The target is recombination endonuclease VII from Actinomycetes, or possibly one domain of it: MCETCRKKTRSKASHEARVTATYGLLAGEYDQLFKAQGGVCAGCLQPRTQRLSVDHDHKSQLVRGLLCRRCNGHVLPYSKDSPETLRRLADYLENPPALRILGKRYYQGEDKSKRKRKKRNVVR

The starting binder is a nanobody, numbered sequentially along its chain: EVQLVESGGGLVQPGGSLRLSCAASGRTVSNIYMAWYRQAPGKGRELVAGINPLGNTFYADSVKGRFTISRDNAKNTLYLQMNSLRPEDTAVYYCVALEILGFDEDEGHYEFKLYWGQGTLVTVSS

Every structure and outcome described here comes from computed predictions of the interface, not from measurement.

Within the binder, Tyr33→Ser/His109→Tyr decreases predicted affinity for the target. In the starting design, Tyr33 of CDR1 lies against target Gly38 and Val40 and hydrogen-bonds to the Leu45 backbone, while His109 of CDR3 rests on target Thr49. Serine is probably too short to replace the tyrosine, but the mutant cannot be placed reliably on the target, and either mutation could be responsible. The starting design remains the current lead.

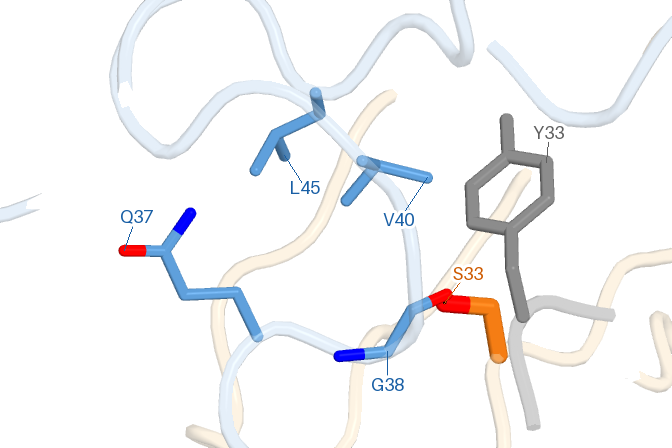
Tyr33→Ser beside target Gly38, Val40 and Leu45, with the old side chain gray, the new one orange and target residues blue. These views use one predicted model apiece and draw its polar contacts as dashes; the text follows the consensus of the predictions, so the two can differ.

With Leu54→Tyr/His109→Arg, predicted binding goes down sharply. Leu54 of CDR2 normally touches target Ala36, and His109 meets target Thr49. No dependable arrangement emerges for the mutant. Tyrosine may be too bulky beside the alanine, or arginine may be repelled by nearby target Arg51.

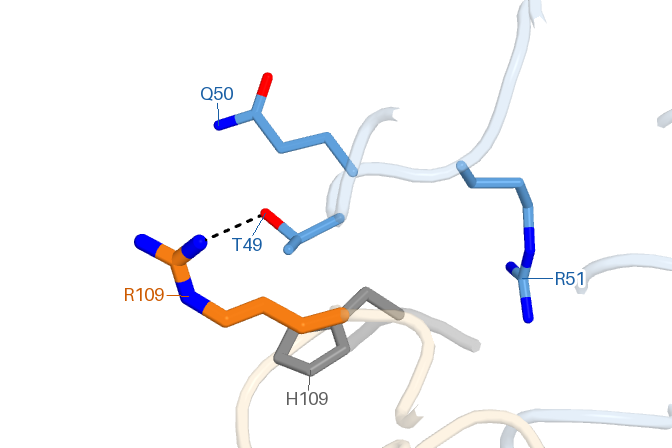
His109→Arg near target Thr49, Gln50 and Arg51.

With Tyr33→Asp/Gly108→Arg in place, modelled binding is far weaker than for the current lead. Aspartate puts a charge where a ring covered target Gly38 and Val40, and arginine replaces a glycine that grazed target Arg51. Both charge burial and repulsion are plausible costs, although the mutant's position is too uncertain to show either.

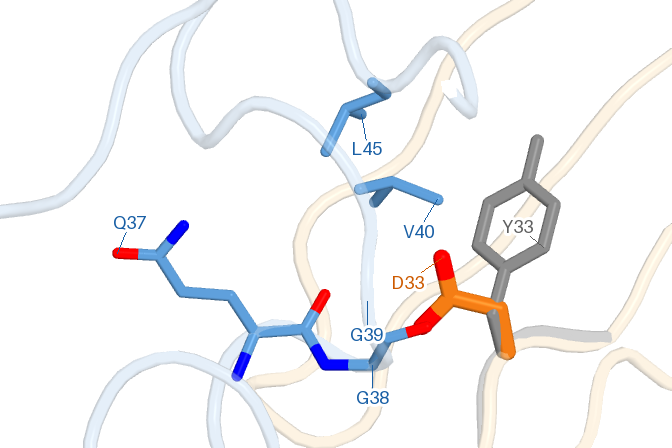
Tyr33→Asp, laid onto the earlier design's pose, with target Gly38, Val40 and Leu45.

With Tyr33→Leu/His109→Asn, the binder's predicted hold on the target loosens greatly, and again no trustworthy complex forms. Leucine is hydrophobic but lacks tyrosine's flat face and the hydroxyl that can reach the target Leu45 backbone. Hydrophobicity alone may therefore be insufficient here, though replacing the histidine beside target Thr49 could also contribute.

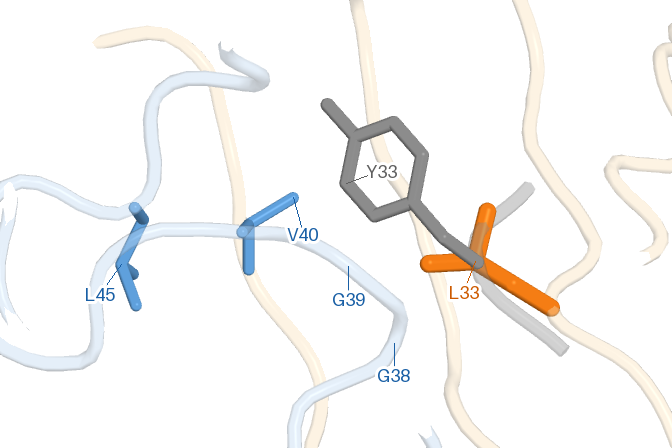
Tyr33→Leu beside target Gly38, Val40 and Leu45.

The Glu105→Trp/His109→Thr change leaves computed affinity about the same. Binder Glu105 touches target Lys8 and Ser11, whereas tryptophan spreads across Ser11, Lys12, His15 and Arg51. Threonine preserves the contact with target Thr49. The wider footprint brings no net benefit, and neither mutation is kept.

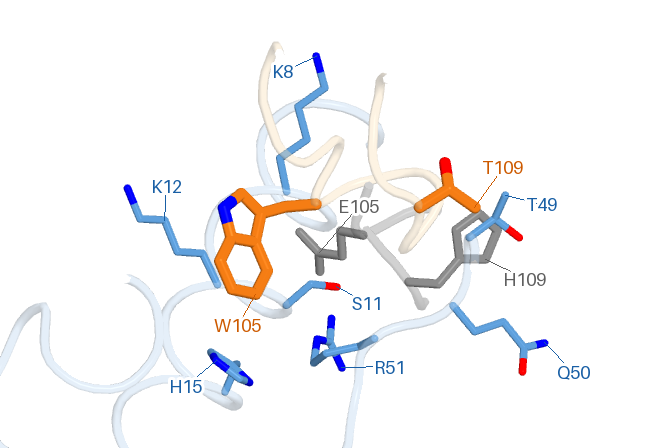
Glu105→Trp/His109→Thr with target Ser11, Lys12, His15, Thr49 and Arg51.

Predicted binding goes up with Phe58→Lys. Like the phenylalanine, this CDR2 lysine leans on target Leu45, but it also hydrogen-bonds to the Cys44 backbone. Its methylene chain seems to preserve the nonpolar contact while its amine adds a polar one. Although binder Tyr33 loses its hydrogen bond in this model, the mutant becomes the current lead.

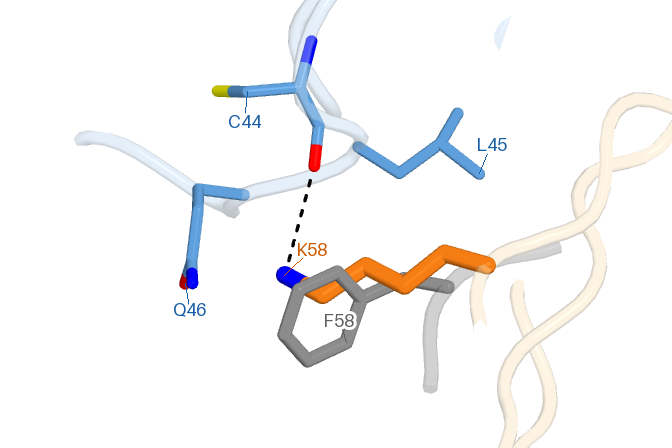
Phe58→Lys beside target Cys44, Leu45 and Gln46.

With His109→Glu/Phe112→Leu added, binding is predicted to be stronger than for the current lead, in which Phe112 has no consistent partner. The leucine settles against target Phe34 and Thr49, while the glutamate gives up histidine's Thr49 contact and only brushes Arg51. Elsewhere, binder Glu105 gains a hydrogen bond to the target Lys12 backbone, and the Gly108 backbone gains one to target Arg51. Binder Phe103 leaves that arginine, and Tyr110 loses a backbone bond to target Thr49. CDR3 appears to reseat, and both mutations are carried forward.

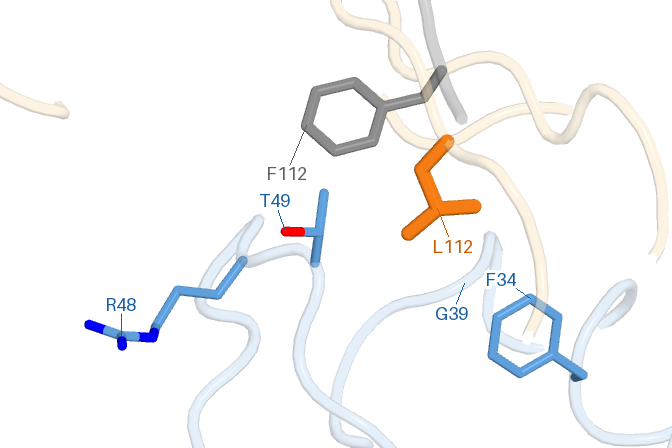
Phe112→Leu near target Phe34 and Thr49.

With Asn56→Ser/Glu107→Thr, the modelled hold tightens. Serine keeps asparagine's contact with target Leu45, and threonine skims target Arg10 where glutamate had no lasting contact. The benefit may be indirect, since binder Glu109 now forms a salt bridge with target Arg51 and binder Leu98 reaches target Gly39. This mutant becomes the current lead.

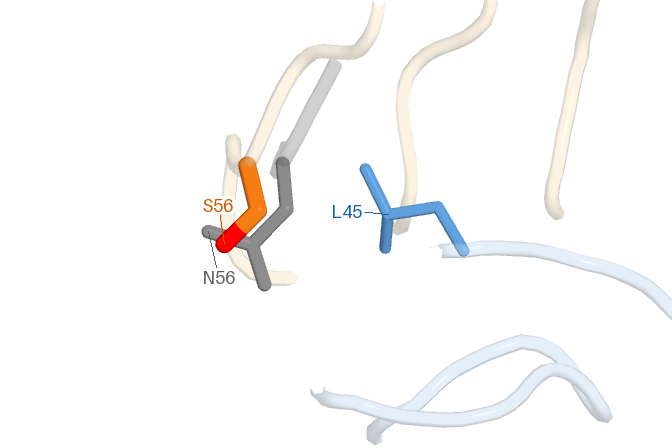
Asn56→Ser beside target Leu45.

The Pro53→Asp/Tyr110→Asn change greatly decreases predicted affinity. In the current lead, Pro53 fits against target Ala36, Gln37 and Gly38. Binder Tyr110 nestles among target Tyr30, Asp31, Phe34 and Arg51, hydrogen-bonding to His15 and Asp31. Asparagine probably cannot fill that site, and aspartate may suit the proline's uncharged patch poorly, but the mutant yields no reliable structure to distinguish these effects.

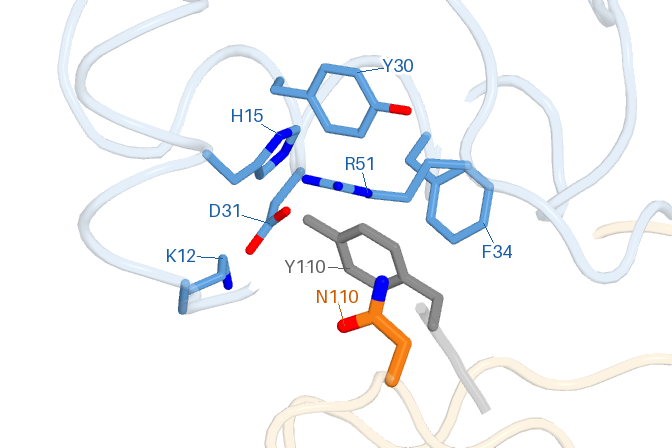
Tyr110→Asn, laid onto the earlier design's pose, with target His15, Tyr30, Asp31 and Phe34.

Computed binding goes down with Ser56→Thr/Gly108→Asp. Threonine still touches target Leu45, and aspartate trades glycine's backbone hydrogen bond to target Arg51 for a salt bridge. Among other shifts, binder Phe103 moves from target Ser11 and Lys12 to Arg51, and binder Asn52 loses target Leu45 as Tyr33 closes against it. The new charge pair apparently does not repay the rearrangement.

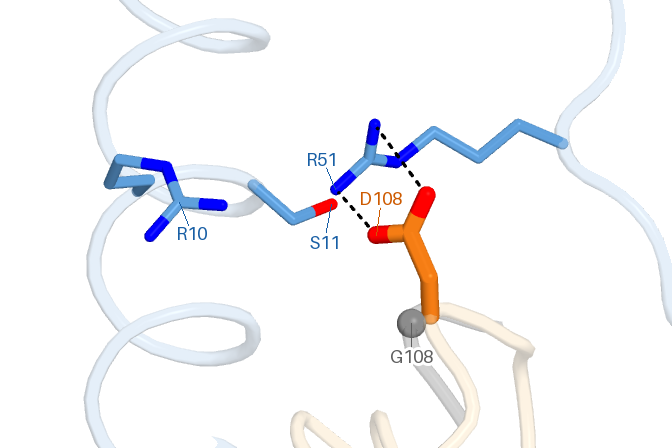
Gly108→Asp near target Arg10, Ser11 and Arg51.

With Thr107→Trp in place, expected binding is far weaker than for the current lead. Threonine only skims target Arg10, and tryptophan makes similarly faint contact with Arg10 and Arg51. Meanwhile, hydrogen bonds vanish between the binder Asp106 backbone and target Arg10, and between binder Glu109 and the target Arg51 backbone. Binder Leu98 also leaves target Gly39. The large ring seems to disturb the loop without finding a site of its own.

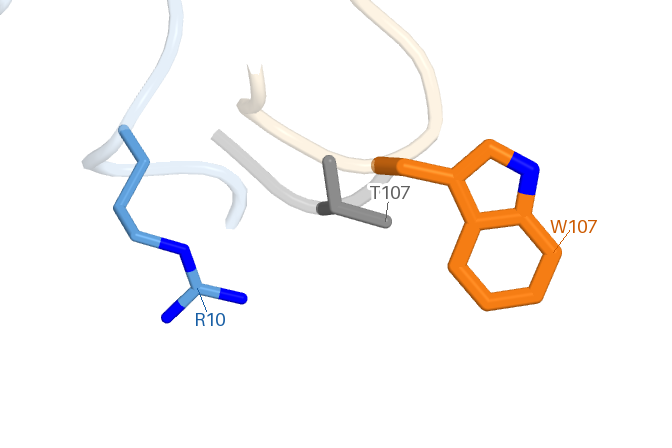
Thr107→Trp beside target Arg10.

With Phe103→Ser/Glu109→Asp, the predicted hold loosens. Phenylalanine covers target Ser11 and Lys12, whereas serine keeps only Lys12, adding a hydrogen bond to it. Glutamate lies along target Gln50 and engages both the backbone and the charge of Arg51, which aspartate scarcely reaches. The shorter acid may be the problem, but the mutations are not separated, and backbone hydrogen bonds also change elsewhere in CDR3.

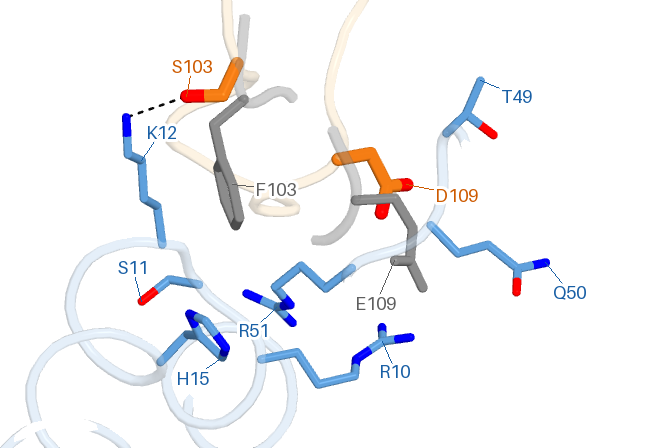
Phe103→Ser/Glu109→Asp with target Ser11, Lys12, Gln50 and Arg51.

Within the binder, Ile100→Trp/Asp106→Gln lowers modelled affinity. Tryptophan retains isoleucine's contacts with target Phe34 and Lys35 but exchanges Gly39 for Asp31. Glutamine loses the backbone hydrogen bond that aspartate made to target Arg10. The binder's Glu109 salt bridge and its Leu98 contact with target Gly39 also disappear, suggesting that one or both mutations displace the loop.

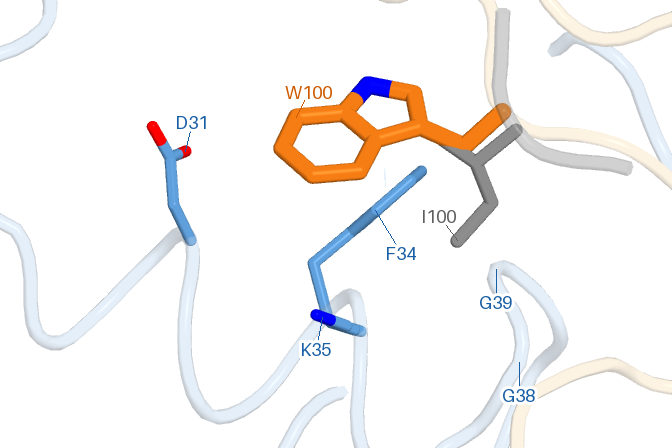
Ile100→Trp beside target Asp31, Phe34, Lys35 and Gly39.

Predicted binding falls with Glu105→Ser. Glutamate hydrogen-bonds to the target Lys12 backbone, while serine, presumably too short to do so, merely grazes Lys8. The effect spreads: binder Glu109 loses its salt bridge to target Arg51, Tyr110 parts from the same arginine, and binder Leu54 leaves target Ala36.

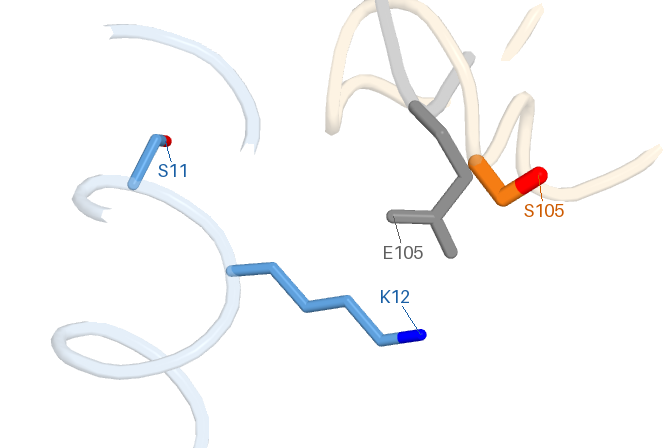
Glu105→Ser near target Ser11 and Lys12.

With Ser56→Thr/Leu98→Thr in place, computed binding is far weaker than for the current lead. Binder position 56 still meets target Leu45, but Thr98 barely reaches target Gly38 where leucine spanned Gly39 and Pro47. Binder Glu109 and Tyr110 also lose contacts with target Arg51. The earlier mutant containing Ser56→Thr suffers less, which points to lost nonpolar packing at position 98 without proving it.

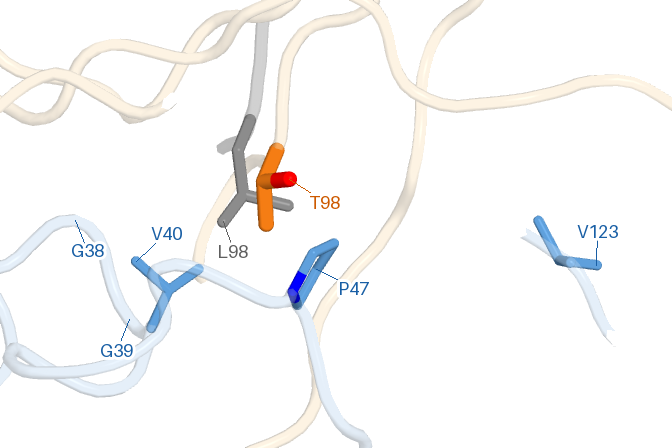
Leu98→Thr with target Gly38, Gly39 and Pro47.

With Tyr33→Glu/Leu98→Tyr, the expected hold loosens greatly. These neighbouring binder positions normally cover target Gly38, Gly39, Val40 and Pro47, with Tyr33 again bonded to the target Leu45 backbone in the current lead. A charge and a larger ring may both fit this surface badly, though no credible placement of the mutant is available to confirm it.

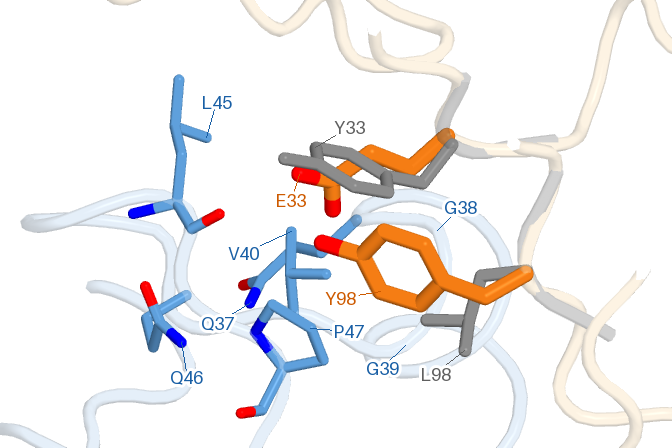
Tyr33→Glu/Leu98→Tyr, laid onto the earlier design's pose, with target Gly38, Gly39, Val40, Leu45 and Pro47.

The Tyr110→Phe change greatly decreases predicted affinity. The ring still sits against target Tyr30, Phe34 and Arg51, and its backbone gains a hydrogen bond to Thr49, but the bonds to target His15 and Asp31 are gone. The binder's Asp106 backbone bond and Glu109 salt bridge go too. Because only a hydroxyl is removed, that group probably both anchors the tyrosine and helps position the surrounding loop.

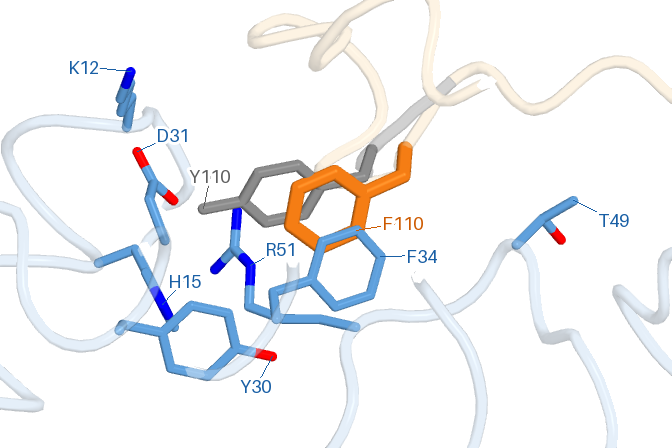
Tyr110→Phe among target His15, Tyr30, Asp31, Phe34 and Arg51.

The best-ranked design of the series carries Asn56→Ser/Phe58→Lys/Glu107→Thr/His109→Glu/Phe112→Leu. It is predicted to bind far better than the starting design, with moderate confidence in its modelled interface.

Its sequence is: EVQLVESGGGLVQPGGSLRLSCAASGRTVSNIYMAWYRQAPGKGRELVAGINPLGSTKYADSVKGRFTISRDNAKNTLYLQMNSLRPEDTAVYYCVALEILGFDEDTGEYELKLYWGQGTLVTVSS

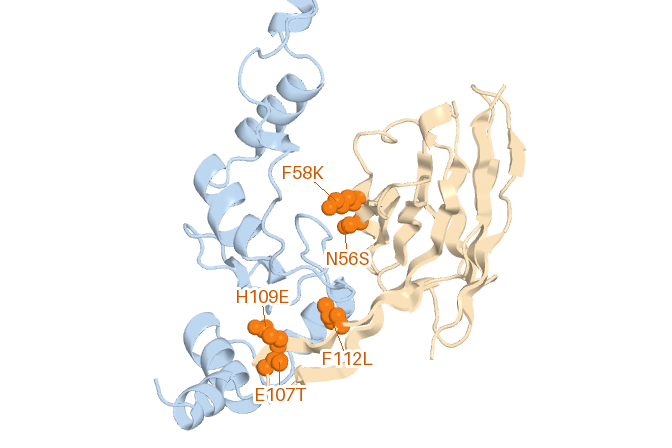
The whole final complex, with the target pale blue, the binder pale orange and side chains that differ from the start as orange spheres.

Against this target, the predictions favor a binder that covers the uncharged surface around target Ala36 to Val40, Leu45 and Pro47 with closely fitting side chains. Binder Tyr33, Pro53, Leu54 and Leu98 fill this role, while Ile100 and Leu112 meet target Phe34, although the evidence for each comes from paired mutations. At binder position 58, lysine is preferred to phenylalanine, apparently because it combines packing with a hydrogen bond to the target backbone.

In CDR3, the predictions favor polar groups with the reach to meet their partners. The clearest cases are Tyr110, whose hydroxyl meets target His15 and Asp31, and Glu105, directed at the target Lys12 backbone. Paired mutations also support glutamate at 109, facing target Arg51, and threonine at 107 together with serine at CDR2 position 56.

The predictions disfavor removing the Tyr110 hydroxyl, shortening Glu105 to serine and placing tryptophan at 107. Every mutant that replaces Tyr33 or Leu98 also ranks lower. An extra salt bridge or a wider footprint is not enough in itself, and appears most likely to help when the rest of the interface stays seated.